# Varying a minibinder against a tetratricopeptide repeat protein

The target was a tetratricopeptide repeat protein from Methanosarcinaceae.

Target sequence: MGFLDSLFKKKVEGKTAEEWYALGVRENDPEKKIEYFDKVLKLKPDFAGVWNLRGLEFVVLKRYEEAIASFDKALEIRPVYPEAKYNKEDAETELRKIKASEAKAGEKGEEGTVERKET

Starting binder: SAATLIKIASEWIKYARLLIKHSKDPEIRKNSRITLKLLLKLREFYRKNKNPTDEEPAEFAKKQGFTVAEAGERAIIAWAFGKQAQEELDANN

A model of the two together, with the target as the first chain:
Amino acid sequence: MGFLDSLFKKKVEGKTAEEWYALGVRENDPEKKIEYFDKVLKLKPDFAGVWNLRGLEFVVLKRYEEAIASFDKALEIRPVYPEAKYNKEDAETELRKIKASEAKAGEKGEEGTVERKET
Amino acid sequence: SAATLIKIASEWIKYARLLIKHSKDPEIRKNSRITLKLLLKLREFYRKNKNPTDEEPAEFAKKQGFTVAEAGERAIIAWAFGKQAQEELDANN
Repeated sequence: MGFLDSLFKKKVEGKTAEEWYALGVRENDPEKKIEYFDKVLKLKPDFAGVWNLRGLEFVVLKRYEEAIASFDKALEIRPVYPEAKYNKEDAETELRKIKASEAKAGEKGEEGTVERKET
Repeated sequence: SAATLIKIASEWIKYARLLIKHSKDPEIRKNSRITLKLLLKLREFYRKNKNPTDEEPAEFAKKQGFTVAEAGERAIIAWAFGKQAQEELDANN
């Protein structure tokens, strides 16, 4: 078994990693793309590019915590990966906006002041 | 076997060359040229080494400046887009 054999050695649900990858990139539905990319990752968990693609689909679905987790996996595998780093930072910005909006909606005023009015 | 791996490499070389010639995306062409260079060297490696150990192809790829993971990723991408390009050419025949 050589280097290339790892690409064809295993199948999930009757398809190789490259076949699942081709389905994933051609699919238009973000949830289905994630399903196909997860099949790729089951066969090749060290595929940093697919972890990044998975994260992008979670961004489309506005599931930013799951997107960030996917980008983190890509960066763990490939630490110098500018696209994944940018995508993670963008998703973190969106998540912060959502959390800030939720905090304001849930508060009536003084929550979170650090000036401590204690006495 | 080495003969099986030579056939696989040759198929992937075909797809990489198709992308270099026909892809409109300069990044895909650039990555396909890198992939082609590796695949040609791997095919020649298998022609010279009929019974390599499981580690020898990965060690060879590392000496060429690739990790095994990166080489596998580039090859999967080239296969998927190259196969699509070949299907489009066949449909126009």

Every structure and every change in binding described here was computed, and none was measured in the lab.

## L5R and E73R

When the binder carried L5R and E73R, its predicted affinity fell. The mutations put arginines into helices 1 and 4, but neither this candidate nor the starting design had a reliable position on the target, so contacts offered no explanation. The starting design remained the incumbent, the one to beat.

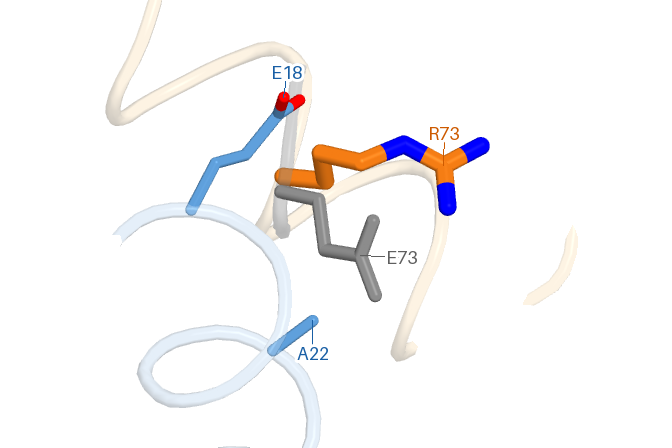
E73R near target Glu18 and Ala22, with the old side chain gray, the new one orange and the target's residues blue. These views use one predicted model apiece and draw its polar contacts as dashes; some don't hold up in repeat predictions, and the text doesn't count them.

## L5E

Now, when it came to L5E, modelled binding stayed about where it was. With either leucine or glutamate here, the binder's placement was uncertain, and the mutation was not kept.

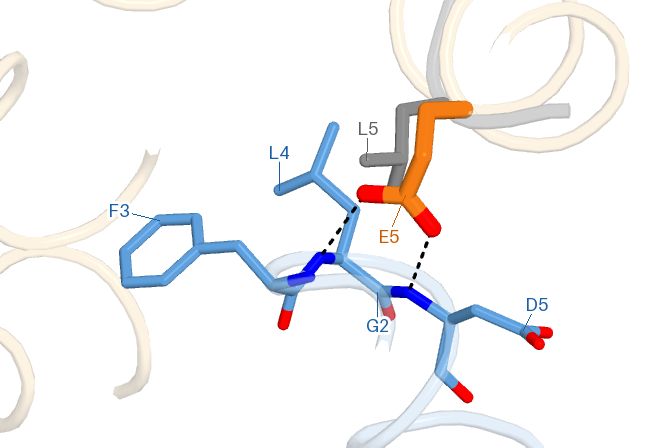
L5E beside target Gly2, Phe3, Leu4 and Asp5.

## P57L

Predicted affinity following P57L turned out higher. The binder now had a well-defined position, with its Leu57, in helix 3, resting against target Phe3. Leucine probably offered that aromatic ring a better hydrophobic partner than proline had. This candidate became the incumbent.

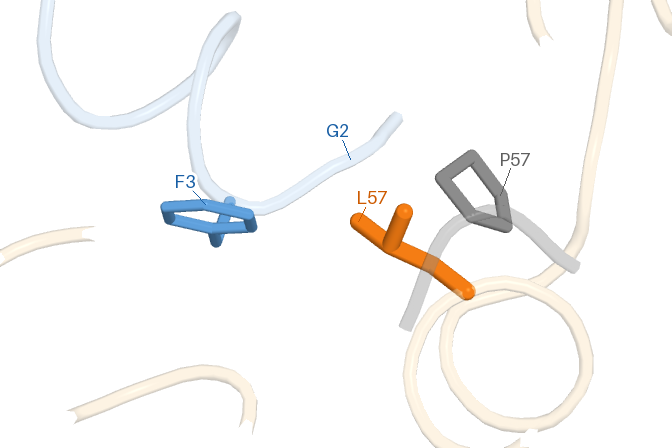
P57L beside target Gly2 and Phe3.

## I76R and E87W

Once the binder carried I76R and E87W, both in helix 4, its expected affinity fell sharply. Binder Ile76 had nestled among target Leu7, Glu18, Tyr21, Lys44 and Phe47, while binder Glu87 had formed a salt bridge with target Arg26. The candidate could not be placed reliably. Burying a charge, losing the bridge or both could have been responsible.

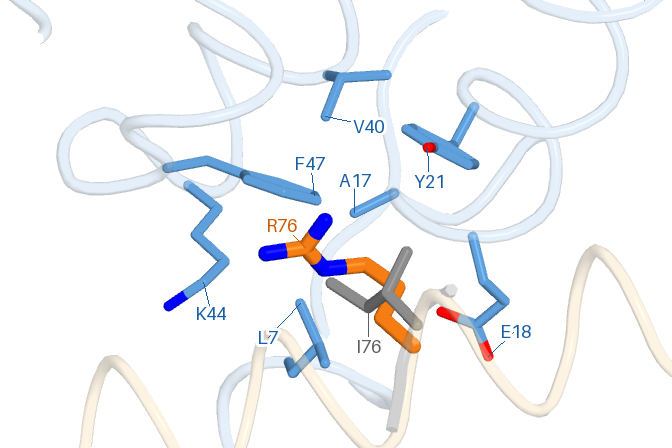
I76R overlaid on the incumbent's pose, among target Leu7, Glu18, Tyr21, Lys44 and Phe47.

## W12Q and G72Y

As for W12Q with G72Y, predicted binding got worse. Binder Trp12, in helix 1, had covered target Leu7 and Phe8, and binder Gly72, in helix 4, had grazed target Phe3 and Lys44. No clear arrangement survived. Glutamine may have been too polar, or tyrosine too large.

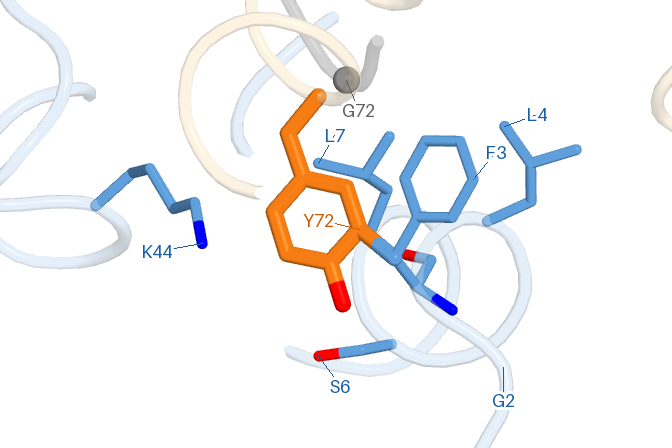
G72Y near target Phe3, Leu7 and Lys44.

## G72F and A80Y

Computed affinity after G72F and A80Y came out lower. Small residues on helix 4 became aromatic, including binder Ala80, which had lain against target Tyr21 and Ala22. The docking became uncertain, perhaps because one or both rings held the helix away from the target.

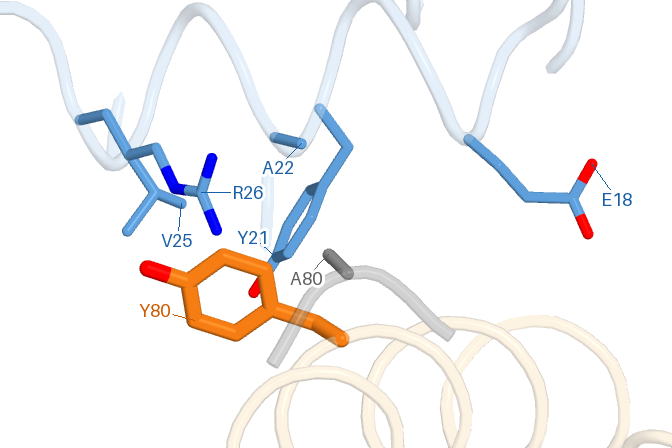
A80Y near target Glu18, Tyr21, Ala22, Val25 and Arg26.

## D54I

With the binder carrying D54I, its predicted affinity dropped. Binder Asp54, in helix 3, had only brushed target Met1 and Gly2, yet isoleucine left the complex poorly defined. Such light contacts did not explain the loss.

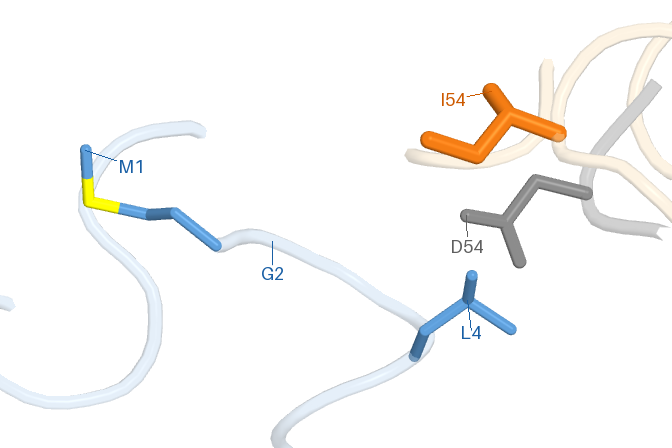
D54I near target Met1, Gly2 and Leu4.

## L42Y and E73W

When it came to L42Y and E73W, modelled binding got far worse. Binder Leu42, in helix 2, had made no consistent contact. Binder Glu73, however, had leaned on target Phe47, hydrogen-bonded to the backbone of target Ala48 and formed a salt bridge with target Arg78. Losing that carboxylate plausibly cost the binder its settled position, although the tyrosine may have contributed.

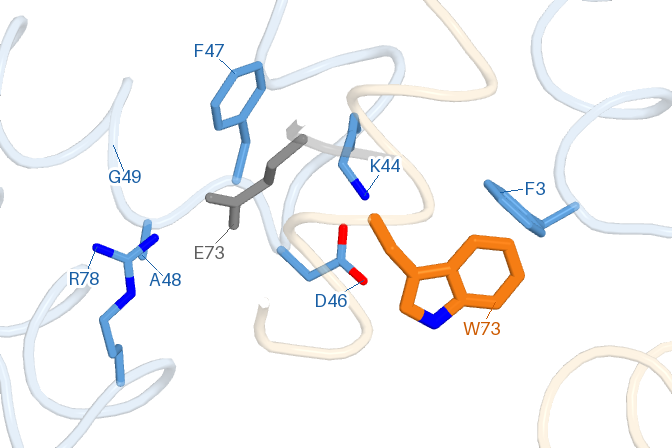
E73W overlaid on the incumbent's pose, near target Phe47, Ala48, Gly49 and Arg78.

## L57M and V68S

Expected affinity following L57M and V68S proved much lower. Binder Leu57 and Val68 had both pressed against target Phe3, from helices 3 and 4, and the candidate had no dependable placement. A flexible methionine and a small, polar serine probably made a poorer enclosure for the ring, though their effects could not be separated.

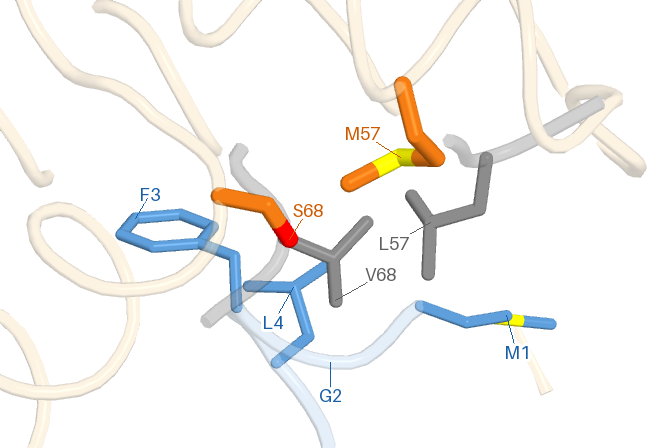
L57M and V68S near target Met1, Gly2, Phe3 and Leu4.

## L5E and W79K

When the binder carried L5E together with W79K, its predicted affinity rose. Binder Leu5 had simply rested on target Leu4 and Asp5. Glu5 lay against target Gly2, Phe3 and Leu4 and hydrogen-bonded to the backbone of target Phe3, Leu4 and Asp5. Those residues began a helix, where exposed amide groups generally welcome a carboxylate cap.

In helix 4, binder Trp79 had touched target Glu18 and Glu19, whereas Lys79 reached target Phe8 and formed a salt bridge with Glu18. Binder Thr4 and Ile8 also gained contacts around target Asp5, while binder Ala80 lost target Ala22.

Either mutation could have helped. L5E alone had made little difference earlier, but in a binder that lacked Leu57 and a clear docking position. Both joined P57L in the new incumbent.

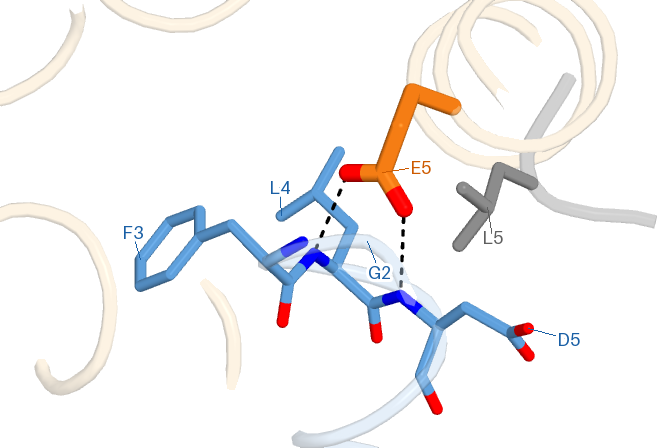
L5E with target Gly2, Phe3, Leu4 and Asp5.

## I76F and F81Q

Now, for I76F with F81Q, computed binding got much worse. Binder Phe76 kept the isoleucine's contacts with target Ala17, Glu18 and Phe47 but lost Leu7, Phe8, Tyr21 and Lys44. Binder Gln81 gave up a faint touch on target Tyr21. Binder Ala69, Ala71 and Ala75 lost contacts too, suggesting that helix 4 had been unseated, possibly by the larger ring at position 76.

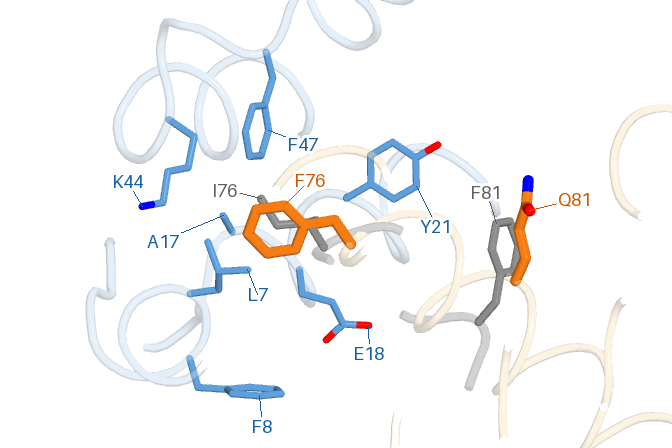
I76F and F81Q with target Leu7, Phe8, Glu18, Tyr21 and Phe47.

## G72S

Predicted affinity following G72S turned out lower. Binder Ser72 made firmer contact than glycine with target Phe3, Leu7 and Lys44, even hydrogen-bonding to that lysine. Binder Glu73 reached the lysine too, but binder Trp12 lost target Leu7. Every candidate with a side chain at position 72 had fared worse, which suggested that space mattered more here than added contacts.

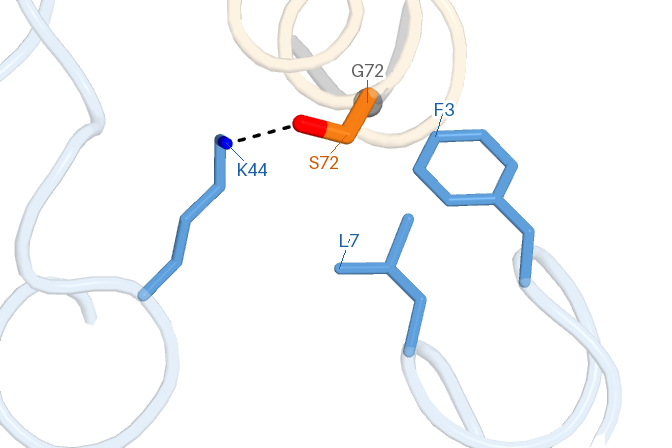
G72S among target Phe3, Leu7 and Lys44.

## A80R

Once the binder carried A80R, its modelled affinity fell steeply. Binder Ala80 had sat against target Tyr21, and with arginine the complex was no longer well defined. Despite the target's nearby glutamates, the site probably lacked room for a large residue, consistent with the earlier candidate containing A80Y.

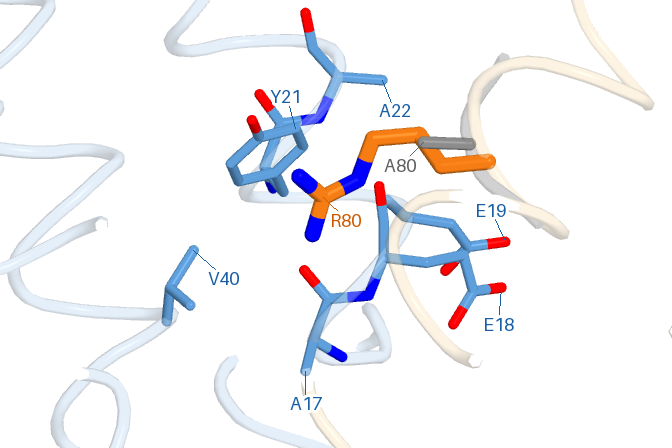
A80R overlaid on the incumbent's pose, near target Glu18, Glu19, Tyr21 and Ala22.

## L57H

When it came to L57H, predicted binding weakened. Histidine only skimmed target Phe3, and binder Trp12 lost target Leu7. New contacts, including a salt bridge from binder Glu70 to target Arg78, did not compensate. The target's phenylalanine seemed to prefer leucine to a more polar neighbor.

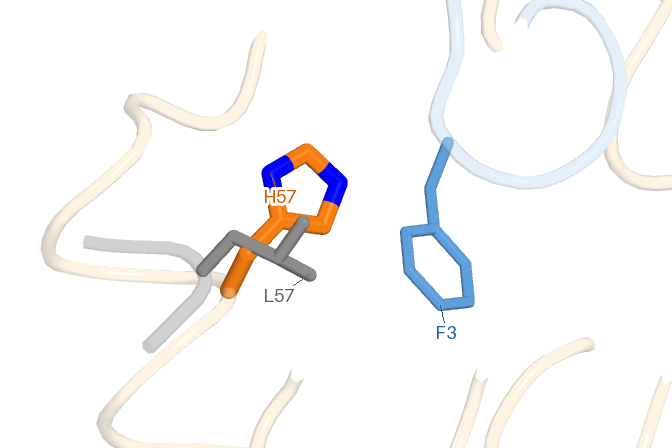
L57H beside target Phe3.

## E5I

Computed affinity after E5I came out far lower. Isoleucine's side chain could not hydrogen-bond to the backbone of target Phe3, Leu4 and Asp5, and the binder's position became uncertain. That supported a capping role for binder Glu5. Leucine had allowed docking without those bonds, however, so isoleucine's branched shape may also have mattered.

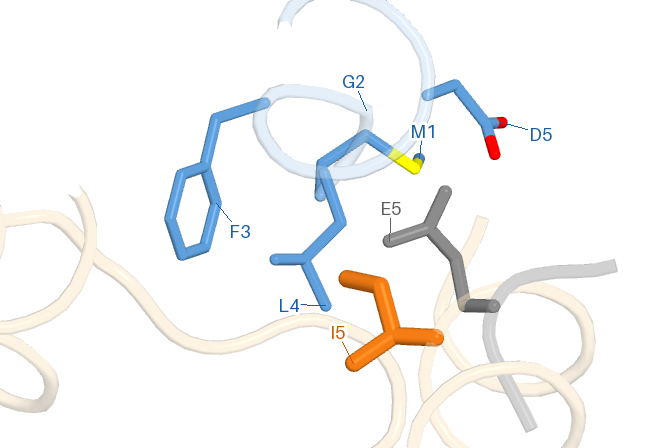
E5I near target Gly2, Phe3, Leu4 and Asp5.

## I76Q

With the binder carrying I76Q, its expected affinity plunged. Binder Ile76 had filled a largely hydrophobic pocket that included target Leu7, Phe8, Tyr21 and Phe47, and glutamine gave no trustworthy placement. Alongside the arginine and phenylalanine candidates, this suggested that the pocket needed both a nonpolar residue and a compact shape.

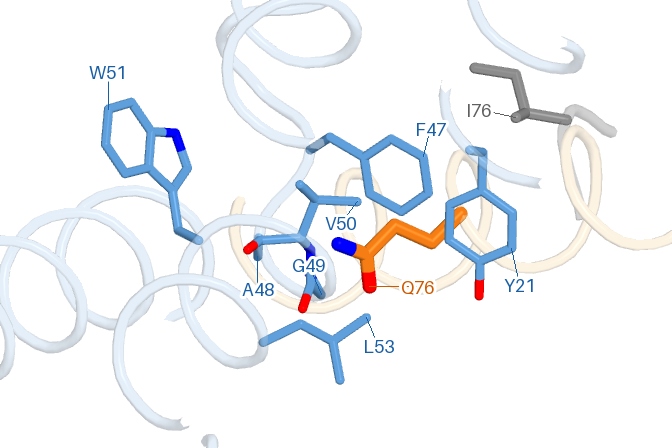
I76Q overlaid on the incumbent's pose, with target Tyr21, Phe47, Ala48 and Trp51.

## W12L

Now, when it came to W12L, predicted binding got far better. Binder Leu12 kept the tryptophan's contacts with target Leu4 and Phe8 but let go of Leu7, and binder Lys83 gained a salt bridge with target Glu18. A smaller residue that was still hydrophobic may have let the helices settle more comfortably, although the contacts alone did not account for so large a gain. The mutation was kept.

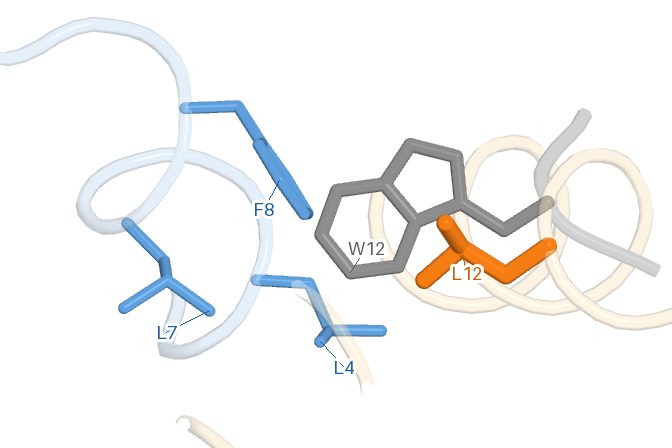
W12L beside target Leu4, Leu7 and Phe8.

## L5E, W12L, P57L and W79K together

That candidate was the best overall, and with these four mutations its predicted binding was far better than the starting design's.

Final binder: SAATEIKIASELIKYARLLIKHSKDPEIRKNSRITLKLLLKLREFYRKNKNPTDEELAEFAKKQGFTVAEAGERAIIAKAFGKQAQEELDANN

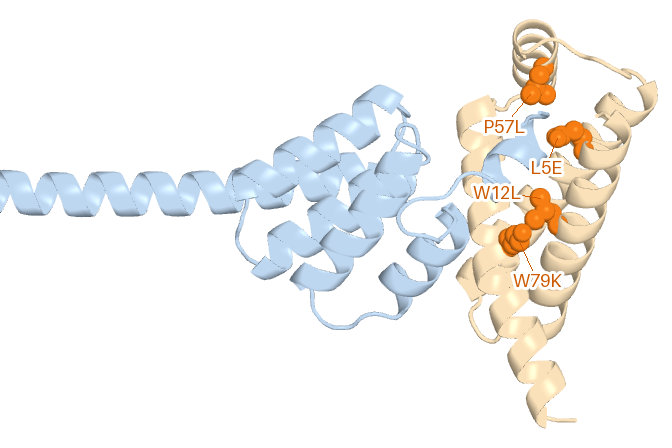
The whole final complex, with the target pale blue, the binder pale orange and the side chains from L5E, W12L, P57L and W79K as orange spheres.

## What this target wanted from a binder

The predictions favored aliphatic side chains around the target's N-terminal helix. Binder Leu42, Leu57, Val68 and Ala71 surrounded target Phe3, while binder Ile8 and Leu12 covered target Leu4 and Phe8. Binder Glu5 appeared to cap that same helix.

Along binder helix 4, they favored isoleucine at position 76, between target Leu7, Tyr21 and Phe47, with Ile77 alongside and small residues a turn away: glycine at 72 and alanine at 80. Complementary charges bordered this patch, with binder Glu73 paired with target Arg78, and binder Lys79 and Lys83 beside target Glu18.

The changes to avoid, some seen only in pairs, were added bulk at binder positions 72 and 80, polar residues at 12, 57, 68 and 76, an aromatic ring at 76, and hydrophobic replacements for Glu5, Asp54 or Glu73.